Editing a minibinder against bleomycin resistance protein

The surface that this binder covers on bleomycin resistance protein consists of one face of a helix and the loops and strand residues around it, a mix of nonpolar, polar and charged side chains. The binder is a helical miniprotein of 64 residues. All structures and changes in binding described here are computed predictions, and none has been measured.

Target sequence: MISEPGLVPELAVTNYEASRRFWCDLVGFCLRYERPEEGFGYLVLGNAHLMLDQINHGRTWATGPLEPPLGRGINLEVQVEDLDAAWRRLTQAQWPIFVEPEEQWYRVGEREIGVRQFLVQDPDGYLLRLQQEIGERRAPAAMA

Starting binder sequence: MIEELRAALSNPEDRERMMALFDRLEKNPGSEEARDDVIFDLHAAYIKYPNARKLTMRIIALVQ

Co-folded model of the target and the binder:
Amino acid sequence: MISEPGLVPELAVTNYEASRRFWCDLVGFCLRYERPEEGFGYLVLGNAHLMLDQINHGRTWATGPLEPPLGRGINLEVQVEDLDAAWRRLTQAQWPIFVEPEEQWYRVGEREIGVRQFLVQDPDGYLLRLQQEIGERRAPAAMA
Amino acid sequence: MIEELRAALSNPEDRERMMALFDRLEKNPGSEEARDDVIFDLHAAYIKYPNARKLTMRIIALVQ
Repeated sequence: MISEPGLVPELAVTNYEASRRFWCDLVGFCLRYERPEEGFGYLVLGNAHLMLDQINHGRTWATGPLEPPLGRGINLEVQVEDLDAAWRRLTQAQWPIFVEPEEQWYRVGEREIGVRQFLVQDPDGYLLRLQQEIGERRAPAAMA
Repeated sequence: MIEELRAALSNPEDRERMMALFDRLEKNPGSEEARDDVIFDLHAAYIKYPNARKLTMRIIALVQ
């Protein structure tokens, strides 16, 4: 049995169906369950879990005015097994891209982890960072 | 209002796609699929065209 995550973001969204289409059809999340009459959905992609909750279709826990773009100051990093598939779906849909695909190497202890990633905003402006691990290498010269 | 939106979509492909979606909704006013397609593309336009965000949100509210 895979352990459930201890942290699951819940996004306040203006239109549940538009959000579900973006996160599921374009990004690749799977709908685990939903309450569409409440504008609510629980989405999973690998070990990434995310909830969508339509504003004013029940309880909305707003910390201030909800003025799009929403989610300022946060990006949601999601690991994927096939970044190119998500890229194709998004670009074929002509969805705007925030940052085009790039390669980055991040230090983790004595190693570096290489990733390919791109960034895209959802229908309400929430920033998504889609990332695929491409390799591992020894941390460079600073060890000398 | 739709004409204002058309003028705000500077990319011809965005303009053509959006107008076709509105035409389809007009021909099928009870179709949830046609309505959802318009709403989805309006959200993409909302992200892409900051100078038309107020207009885009207003149209979304009228369509949904």

The binder meets the target mostly through its third helix. In each round, a script edits the best design so far, called the parent, and the variant is compared with that parent.

Round 1. What happens when F40D and K48L are made together in the binder's third helix?

Result: Binding is predicted to weaken greatly, and the parent stays. Binder F40 nestles among target A18, R21, F22, L26 and W95, while binder K48 rests against target P96. The variant cannot be placed reliably. Aspartate probably suits that largely nonpolar hollow poorly, since burying a charge is costly, but the two edits are not separated.

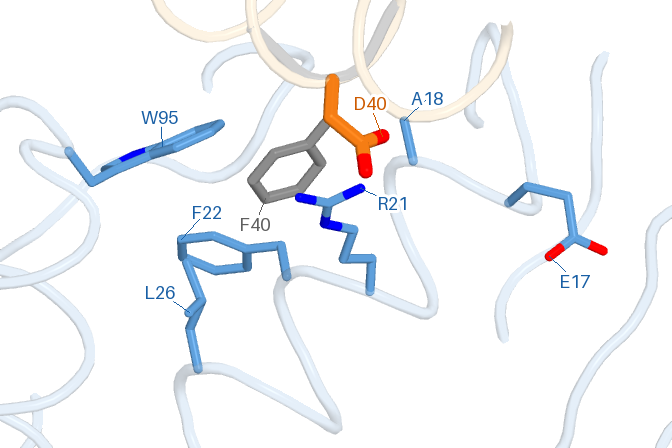
F40D laid onto the parent's pose near target A18, R21, F22, L26 and W95, with the old side chain gray, the new one orange and target residues blue. Dashes in these pictures mark polar contacts in a single prediction; only those that persist from model to model count as bonds in the text.

Round 2. How does the binder fare with R17Y in its second helix, plus F40Y?

Result: The pair is predicted to weaken binding sharply and is dropped. In the parent, R17 lies against target Q94 and hydrogen bonds to it; the variant's contacts are uncertain. Tyrosine preserves the ring at 40 but adds a hydroxyl that may be hard to bury. That, the loss of the arginine, or both could be responsible.

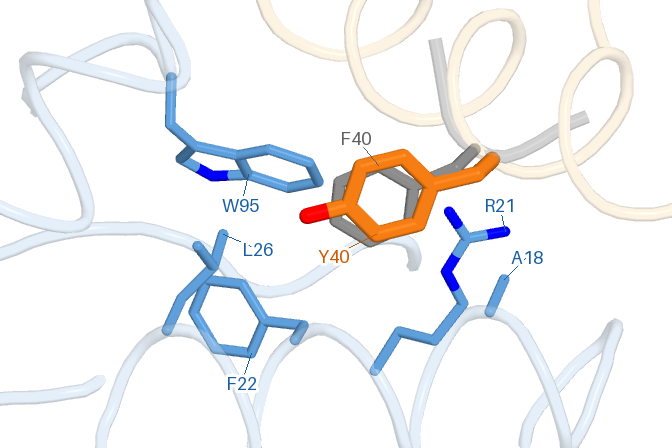
F40Y beside target A18, R21, F22, L26 and W95.

Round 3. What follows from H43Q and K48R, both in the third helix?

Result: Much weaker binding is predicted, so neither is kept. Binder H43 sits against target P123 and hydrogen bonds to its backbone. Glutamine gives up the ring, and arginine puts a broader charged group near target P96. With no dependable model of the bound variant, the cause remains open.

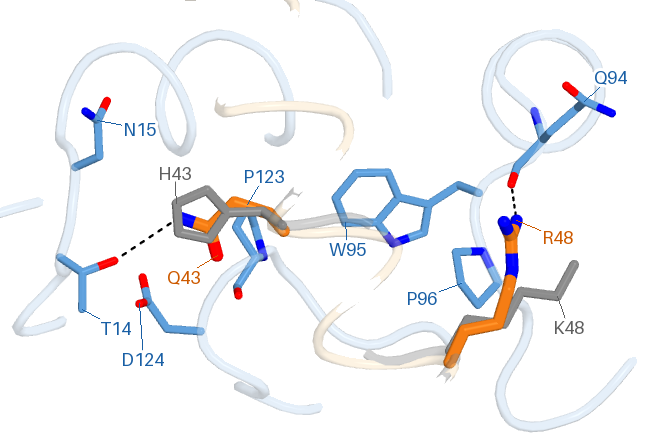
H43Q and K48R with target residues including Q94, P96 and P123.

Round 4. What does E13K in the second helix do alongside K48F?

Result: These edits are predicted to weaken binding severely, and the parent stands. Binder E13 only grazes target Q94, and binder K48 leans on target P96. The variant finds no clear placement. A rigid ring may fit less easily than flexible lysine, though the charge reversal at 13 could also matter.

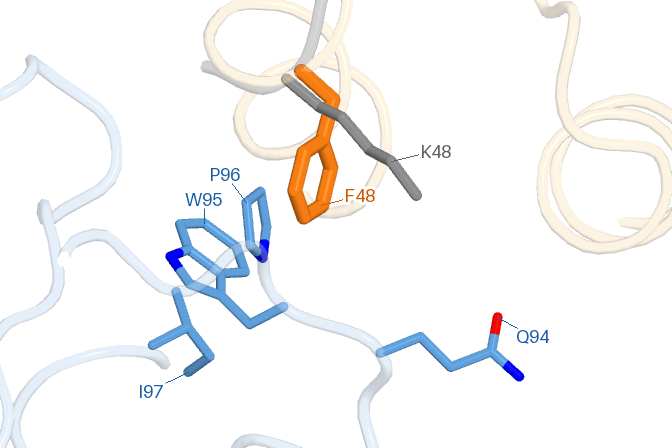
K48F laid onto the parent's pose beside target Q94, W95, P96 and I97.

Round 5. What if D14L in the second helix accompanies F40E?

Result: Predicted binding weakens by a wide margin, and both edits are discarded. Binder D14 hardly reaches target Q94, whereas binder F40 fills the hollow. Putting a carboxylate there is the likelier cause, although the variant yields no trustworthy contacts to confirm it.

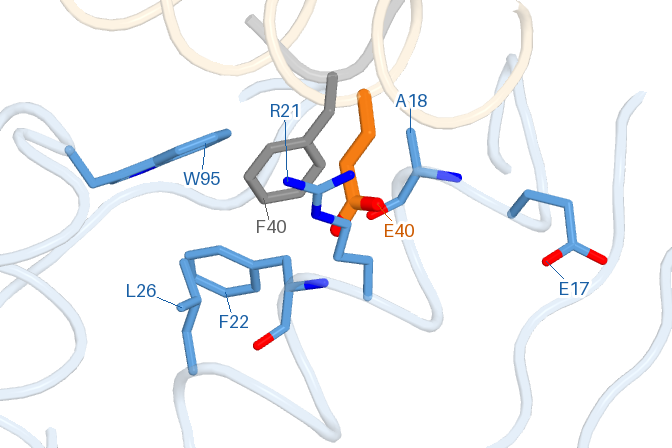
F40E laid onto the parent's pose near target A18, R21, F22, L26 and W95.

Round 6. What is the effect of H43Y alone?

Result: It is predicted to strengthen binding, and the variant becomes the parent. Histidine's hydrogen bond to the backbone of target P123 is gone. Tyrosine still lies against that proline, however, and also contacts target N15 and A18 and hydrogen bonds to target T14. The longer aromatic side chain seems to span this site better, offering a flat face to nonpolar neighbours and a hydroxyl to the polar edge.

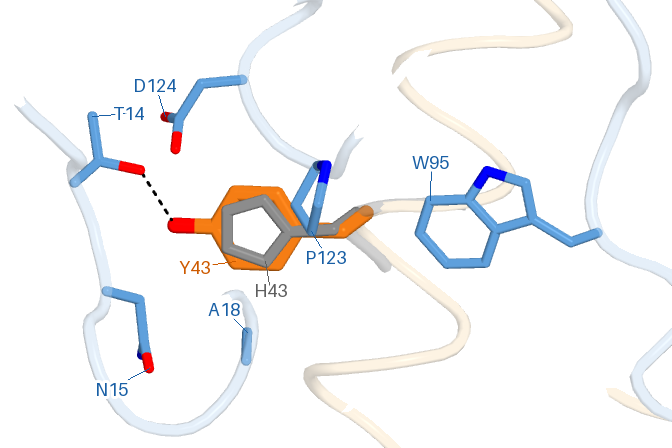
H43Y with target residues including T14, N15, A18 and P123.

Round 7. How does T56I in the fourth helix compare?

Result: Predicted binding is essentially unchanged, and the edit is not adopted. Neither threonine nor the more hydrophobic isoleucine makes lasting contact with the target, which is consistent with so little effect.

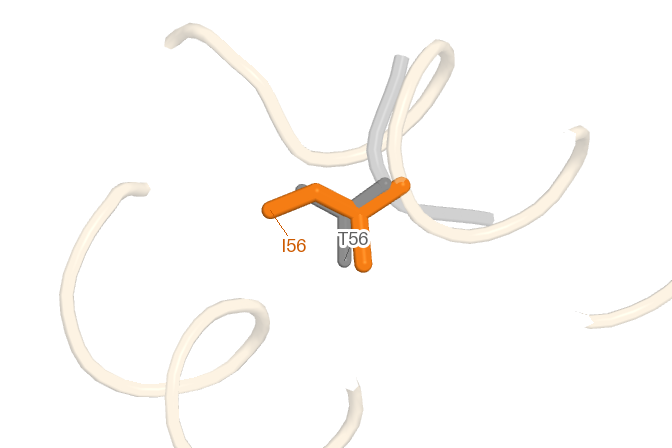
T56I, with no target residue near enough to draw.

Round 8. What does F40Q do by itself?

Result: The edit is predicted to weaken binding greatly and is rejected. Phenylalanine's contacts with target A18, R21, F22, L26 and W95 give way to an uncertain complex. This round isolates position 40, and glutamine is neutral, so charge is not needed for the loss. The hollow appears to need a large nonpolar side chain.

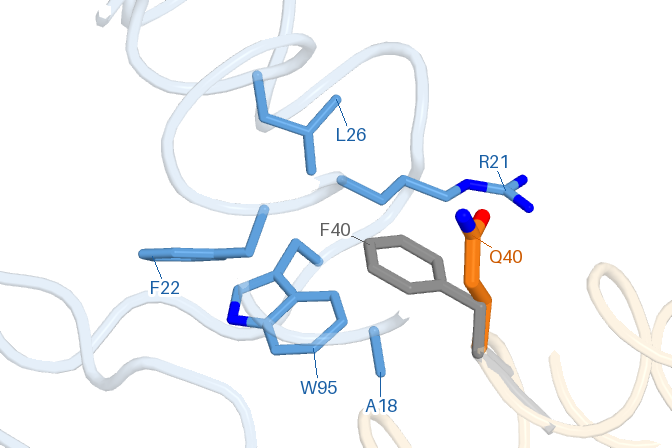
F40Q laid onto the parent's pose among target A18, R21, F22, L26 and W95.

Round 9. What comes of pairing E13T with Y43H?

Result: Binding is predicted to weaken, so the parent keeps E13 and Y43. Either residue at 13 merely brushes target Q94. Histidine at 43 retains contact with target P123 but loses target T14, N15 and A18, which makes it the more plausible source of the decline.

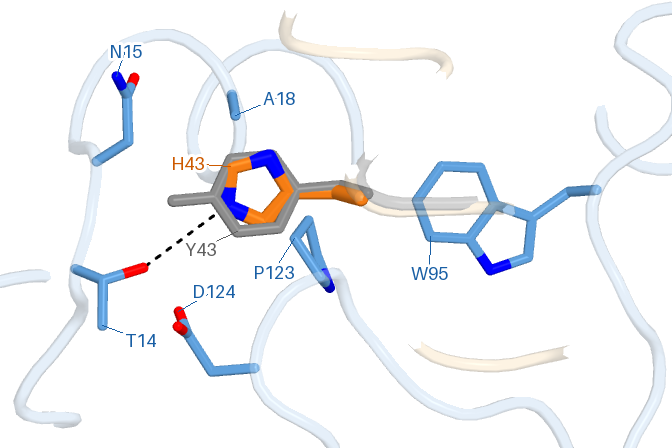
Y43H near target T14, N15, A18 and P123.

Round 10. How do the neighbouring third-helix edits Y46Q and I47L fare?

Result: Together they are predicted to strengthen binding, and both carry forward. Binder Y46 lies against target P68 and hydrogen bonds to its backbone; glutamine bonds to the backbone of target P123 instead. At 47, leucine keeps contact with target Q121 and trades target P96 for W95. Glutamine may be using the backbone partner that H43 once had, and leucine's branching may fit the tryptophan better, but neither edit can be credited alone.

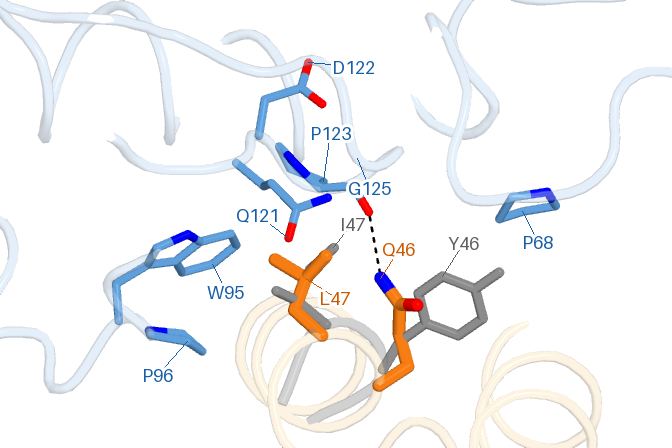
Y46Q and I47L near target P68, W95, P96, Q121 and P123.

Round 11. What about A7E in the first helix with I39V in the third?

Result: No appreciable change in binding is predicted, and the parent remains. Position 7 has no persistent target contact with either residue. At 39, isoleucine and the smaller valine both only skim target N15, so there seems little to gain or lose.

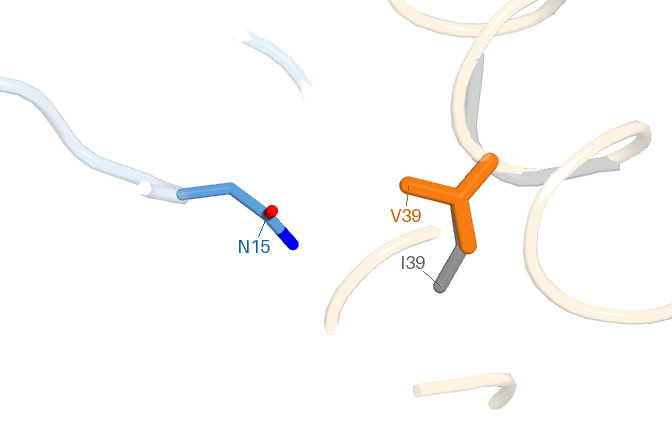
I39V beside target N15.

Round 12. Where does K27R in the second helix leave the design?

Result: Predicted binding stays about level, and K27 is retained. The swap conserves a positive charge at a position where neither side chain steadily engages the target.

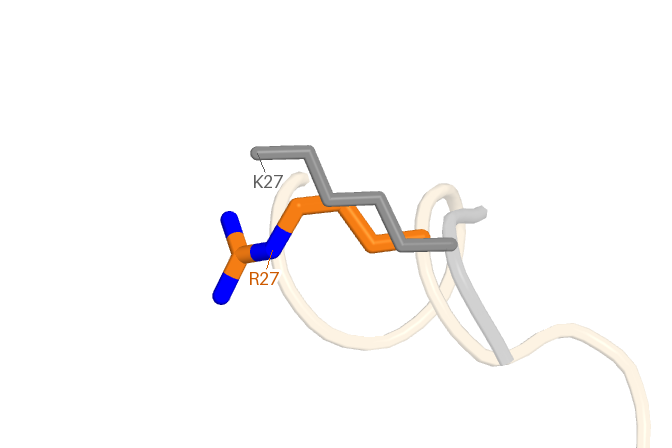
K27R, with no target residue close enough to show.

Round 13. What happens with Y43K and L47I?

Result: The combination is predicted to weaken binding greatly and is set aside. Lysine keeps the hydrogen bond to target T14 and contact with A18 and P123, loses N15, and adds a salt bridge to target D124. Isoleucine touches target P96 as well as W95 and Q121. Elsewhere, binder Q46 loses its backbone hydrogen bond, and binder D36 comes near the similarly negative target E17. A new salt bridge apparently cannot offset the lost ring and these accompanying shifts.

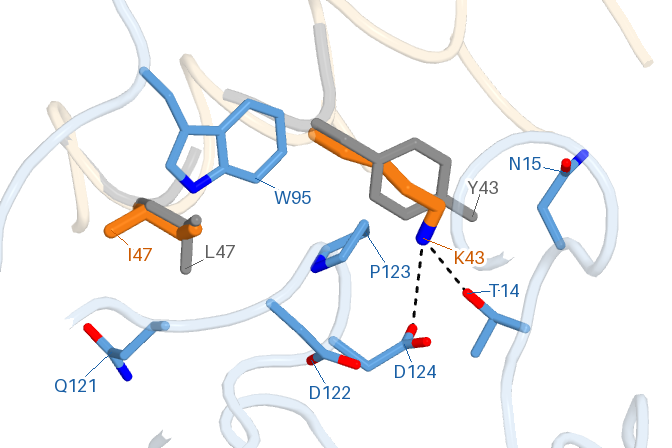
Y43K and L47I near target T14, N15, W95, Q121, P123 and D124.

Round 14. How does E13S combine with D37W in the third helix?

Result: Weaker binding is predicted, and the parent holds. Serine at 13 loses a faint contact with target Q94. Tryptophan lies against target R21 but cannot form aspartate's salt bridge with it. Binder R17 also stops resting on target Q94, while binder M57 gains contact with target P68 and binder Q64 with target T14 and N15. The lost charge pair may outweigh those gains, though it is not tested alone.

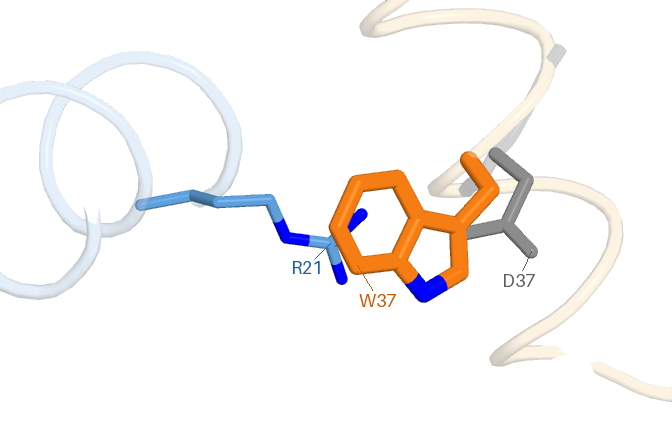
D37W beside target R21.

Round 15. What is the outcome of Y43Q with K48R?

Result: They are predicted to weaken binding markedly, and neither is retained. Glutamine preserves the hydrogen bond to target T14 and contact with P123, but loses N15 and A18. Arginine sits closer against target P96 and bonds to the backbone of target Q94, and binder M57 meets target P68. Added contacts thus need not help. The missing ring is a plausible cause, but as in round 3, K48R may share the blame.

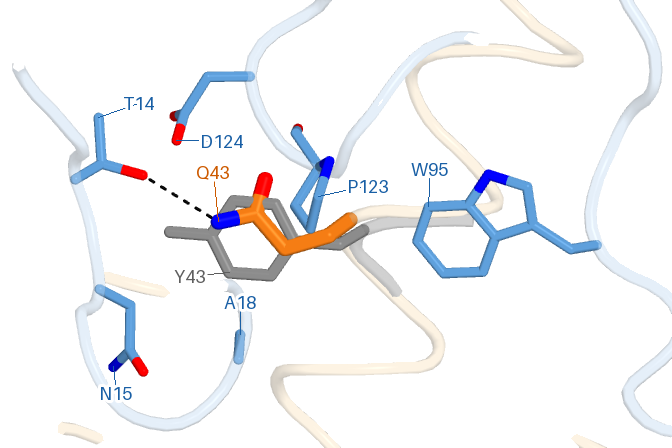
Y43Q near target T14, N15, A18 and P123.

Round 16. What do T56I and I59L, both in the fourth helix, do together?

Result: The pair is predicted to strengthen binding and enters the parent. Neither position has a sustained target contact before or after, so the contacts do not explain the gain. An effect on the binder's own packing is possible. T56I made no clear difference in an earlier parent, but I59L is not tried alone.

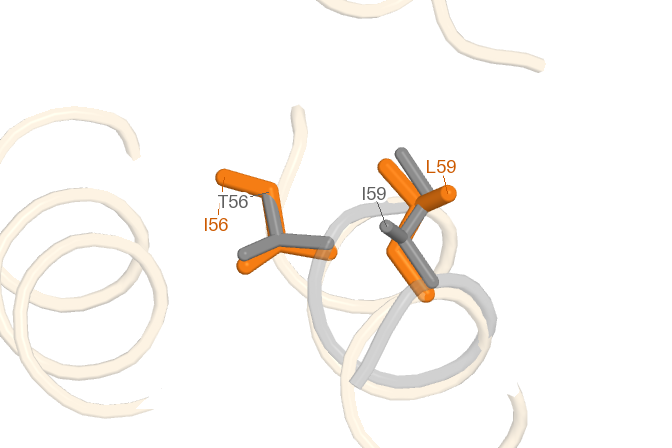
T56I and I59L, with no target residue within drawing range.

Round 17. How does this parent respond to Y43H alone?

Result: Binding is predicted to weaken, so tyrosine stays. Histidine touches target P123 but gives up the hydrogen bond to T14 and the contacts with N15 and A18. Binder M57 gains contact with target P68, evidently without compensating. This single edit mirrors round 6 and supports the reading of round 9.

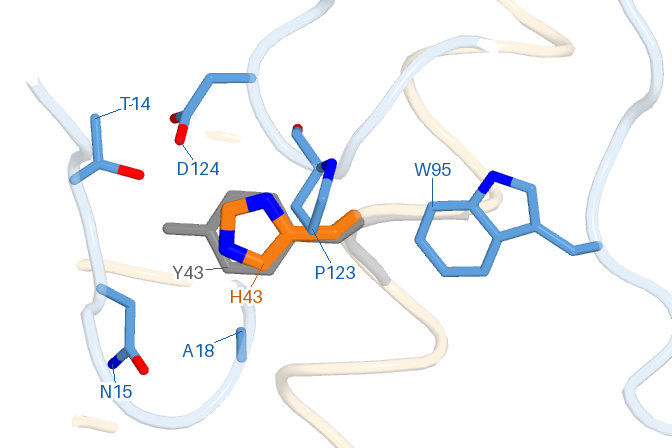
Y43H with target T14, N15, A18, W95, P123 and D124.

Round 18. What follows from D37L with L47K?

Result: A large weakening of binding is predicted, and the parent is kept. In the parent, D37 pairs with target R21, and L47 lies against target W95 and Q121. The variant has no reliable bound arrangement. Leucine cannot make the salt bridge, and lysine brings a charge to a nonpolar contact, so either edit or both could be at fault.

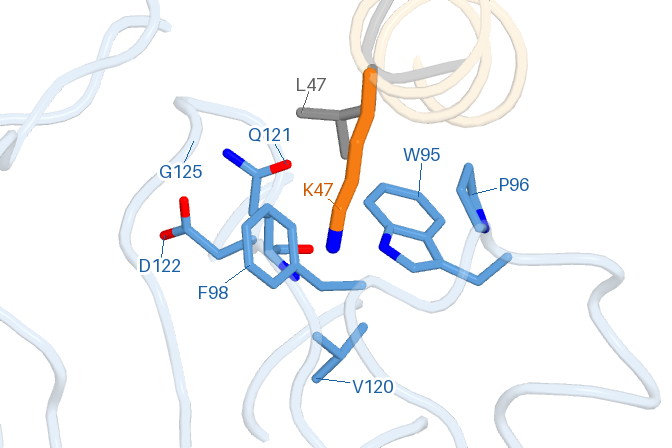
L47K laid onto the parent's pose near target W95, P96, F98 and Q121.

The best design overall comes from round 16 and carries H43Y, Y46Q, I47L, T56I and I59L. It is predicted to bind far more strongly than the starting design, and its interface is modelled with confidence.

Final binder sequence: MIEELRAALSNPEDRERMMALFDRLEKNPGSEEARDDVIFDLYAAQLKYPNARKLIMRLIALVQ

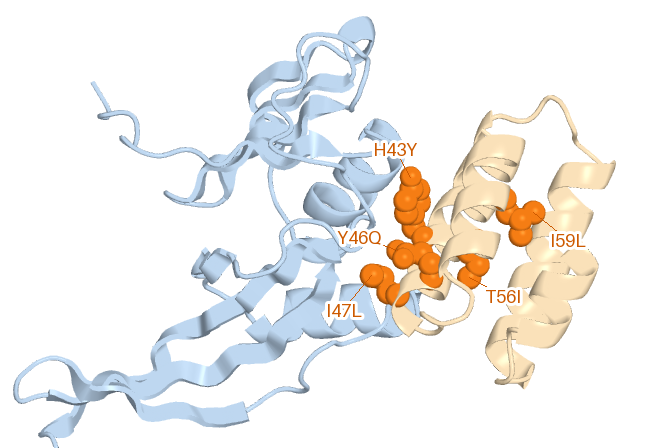
The final complex, with the target pale blue, the binder pale orange and side chains that differ from the start as orange spheres.

Against this target, the predictions favor a helix that presents a nonpolar centre with polar partners around it. At binder position 40 they favor phenylalanine, filling the hollow of target A18, R21, F22, L26 and W95. At 43 they favor tyrosine, which covers target N15, A18 and P123 while hydrogen bonding to T14. Binder Q46 and L47 are favored as a pair, with glutamine reaching the backbone of target P123 and leucine meeting target W95 and Q121. The small binder A44 sits against target W95 and P96, though it is never varied.

At the edges, the predictions support keeping an acidic residue at binder position 37 opposite target R21, and binder R17 against target Q94, although both are changed only alongside other edits. They disfavor polar or charged replacements for F40 and histidine at 43. Variants that lose the ring at 43, put lysine at 47 or replace K48 also fare poorly, with the same caveat about paired edits. Positions away from the interface mostly matter little, but the fourth-helix pair I56 and L59 is favored even without a steady target contact.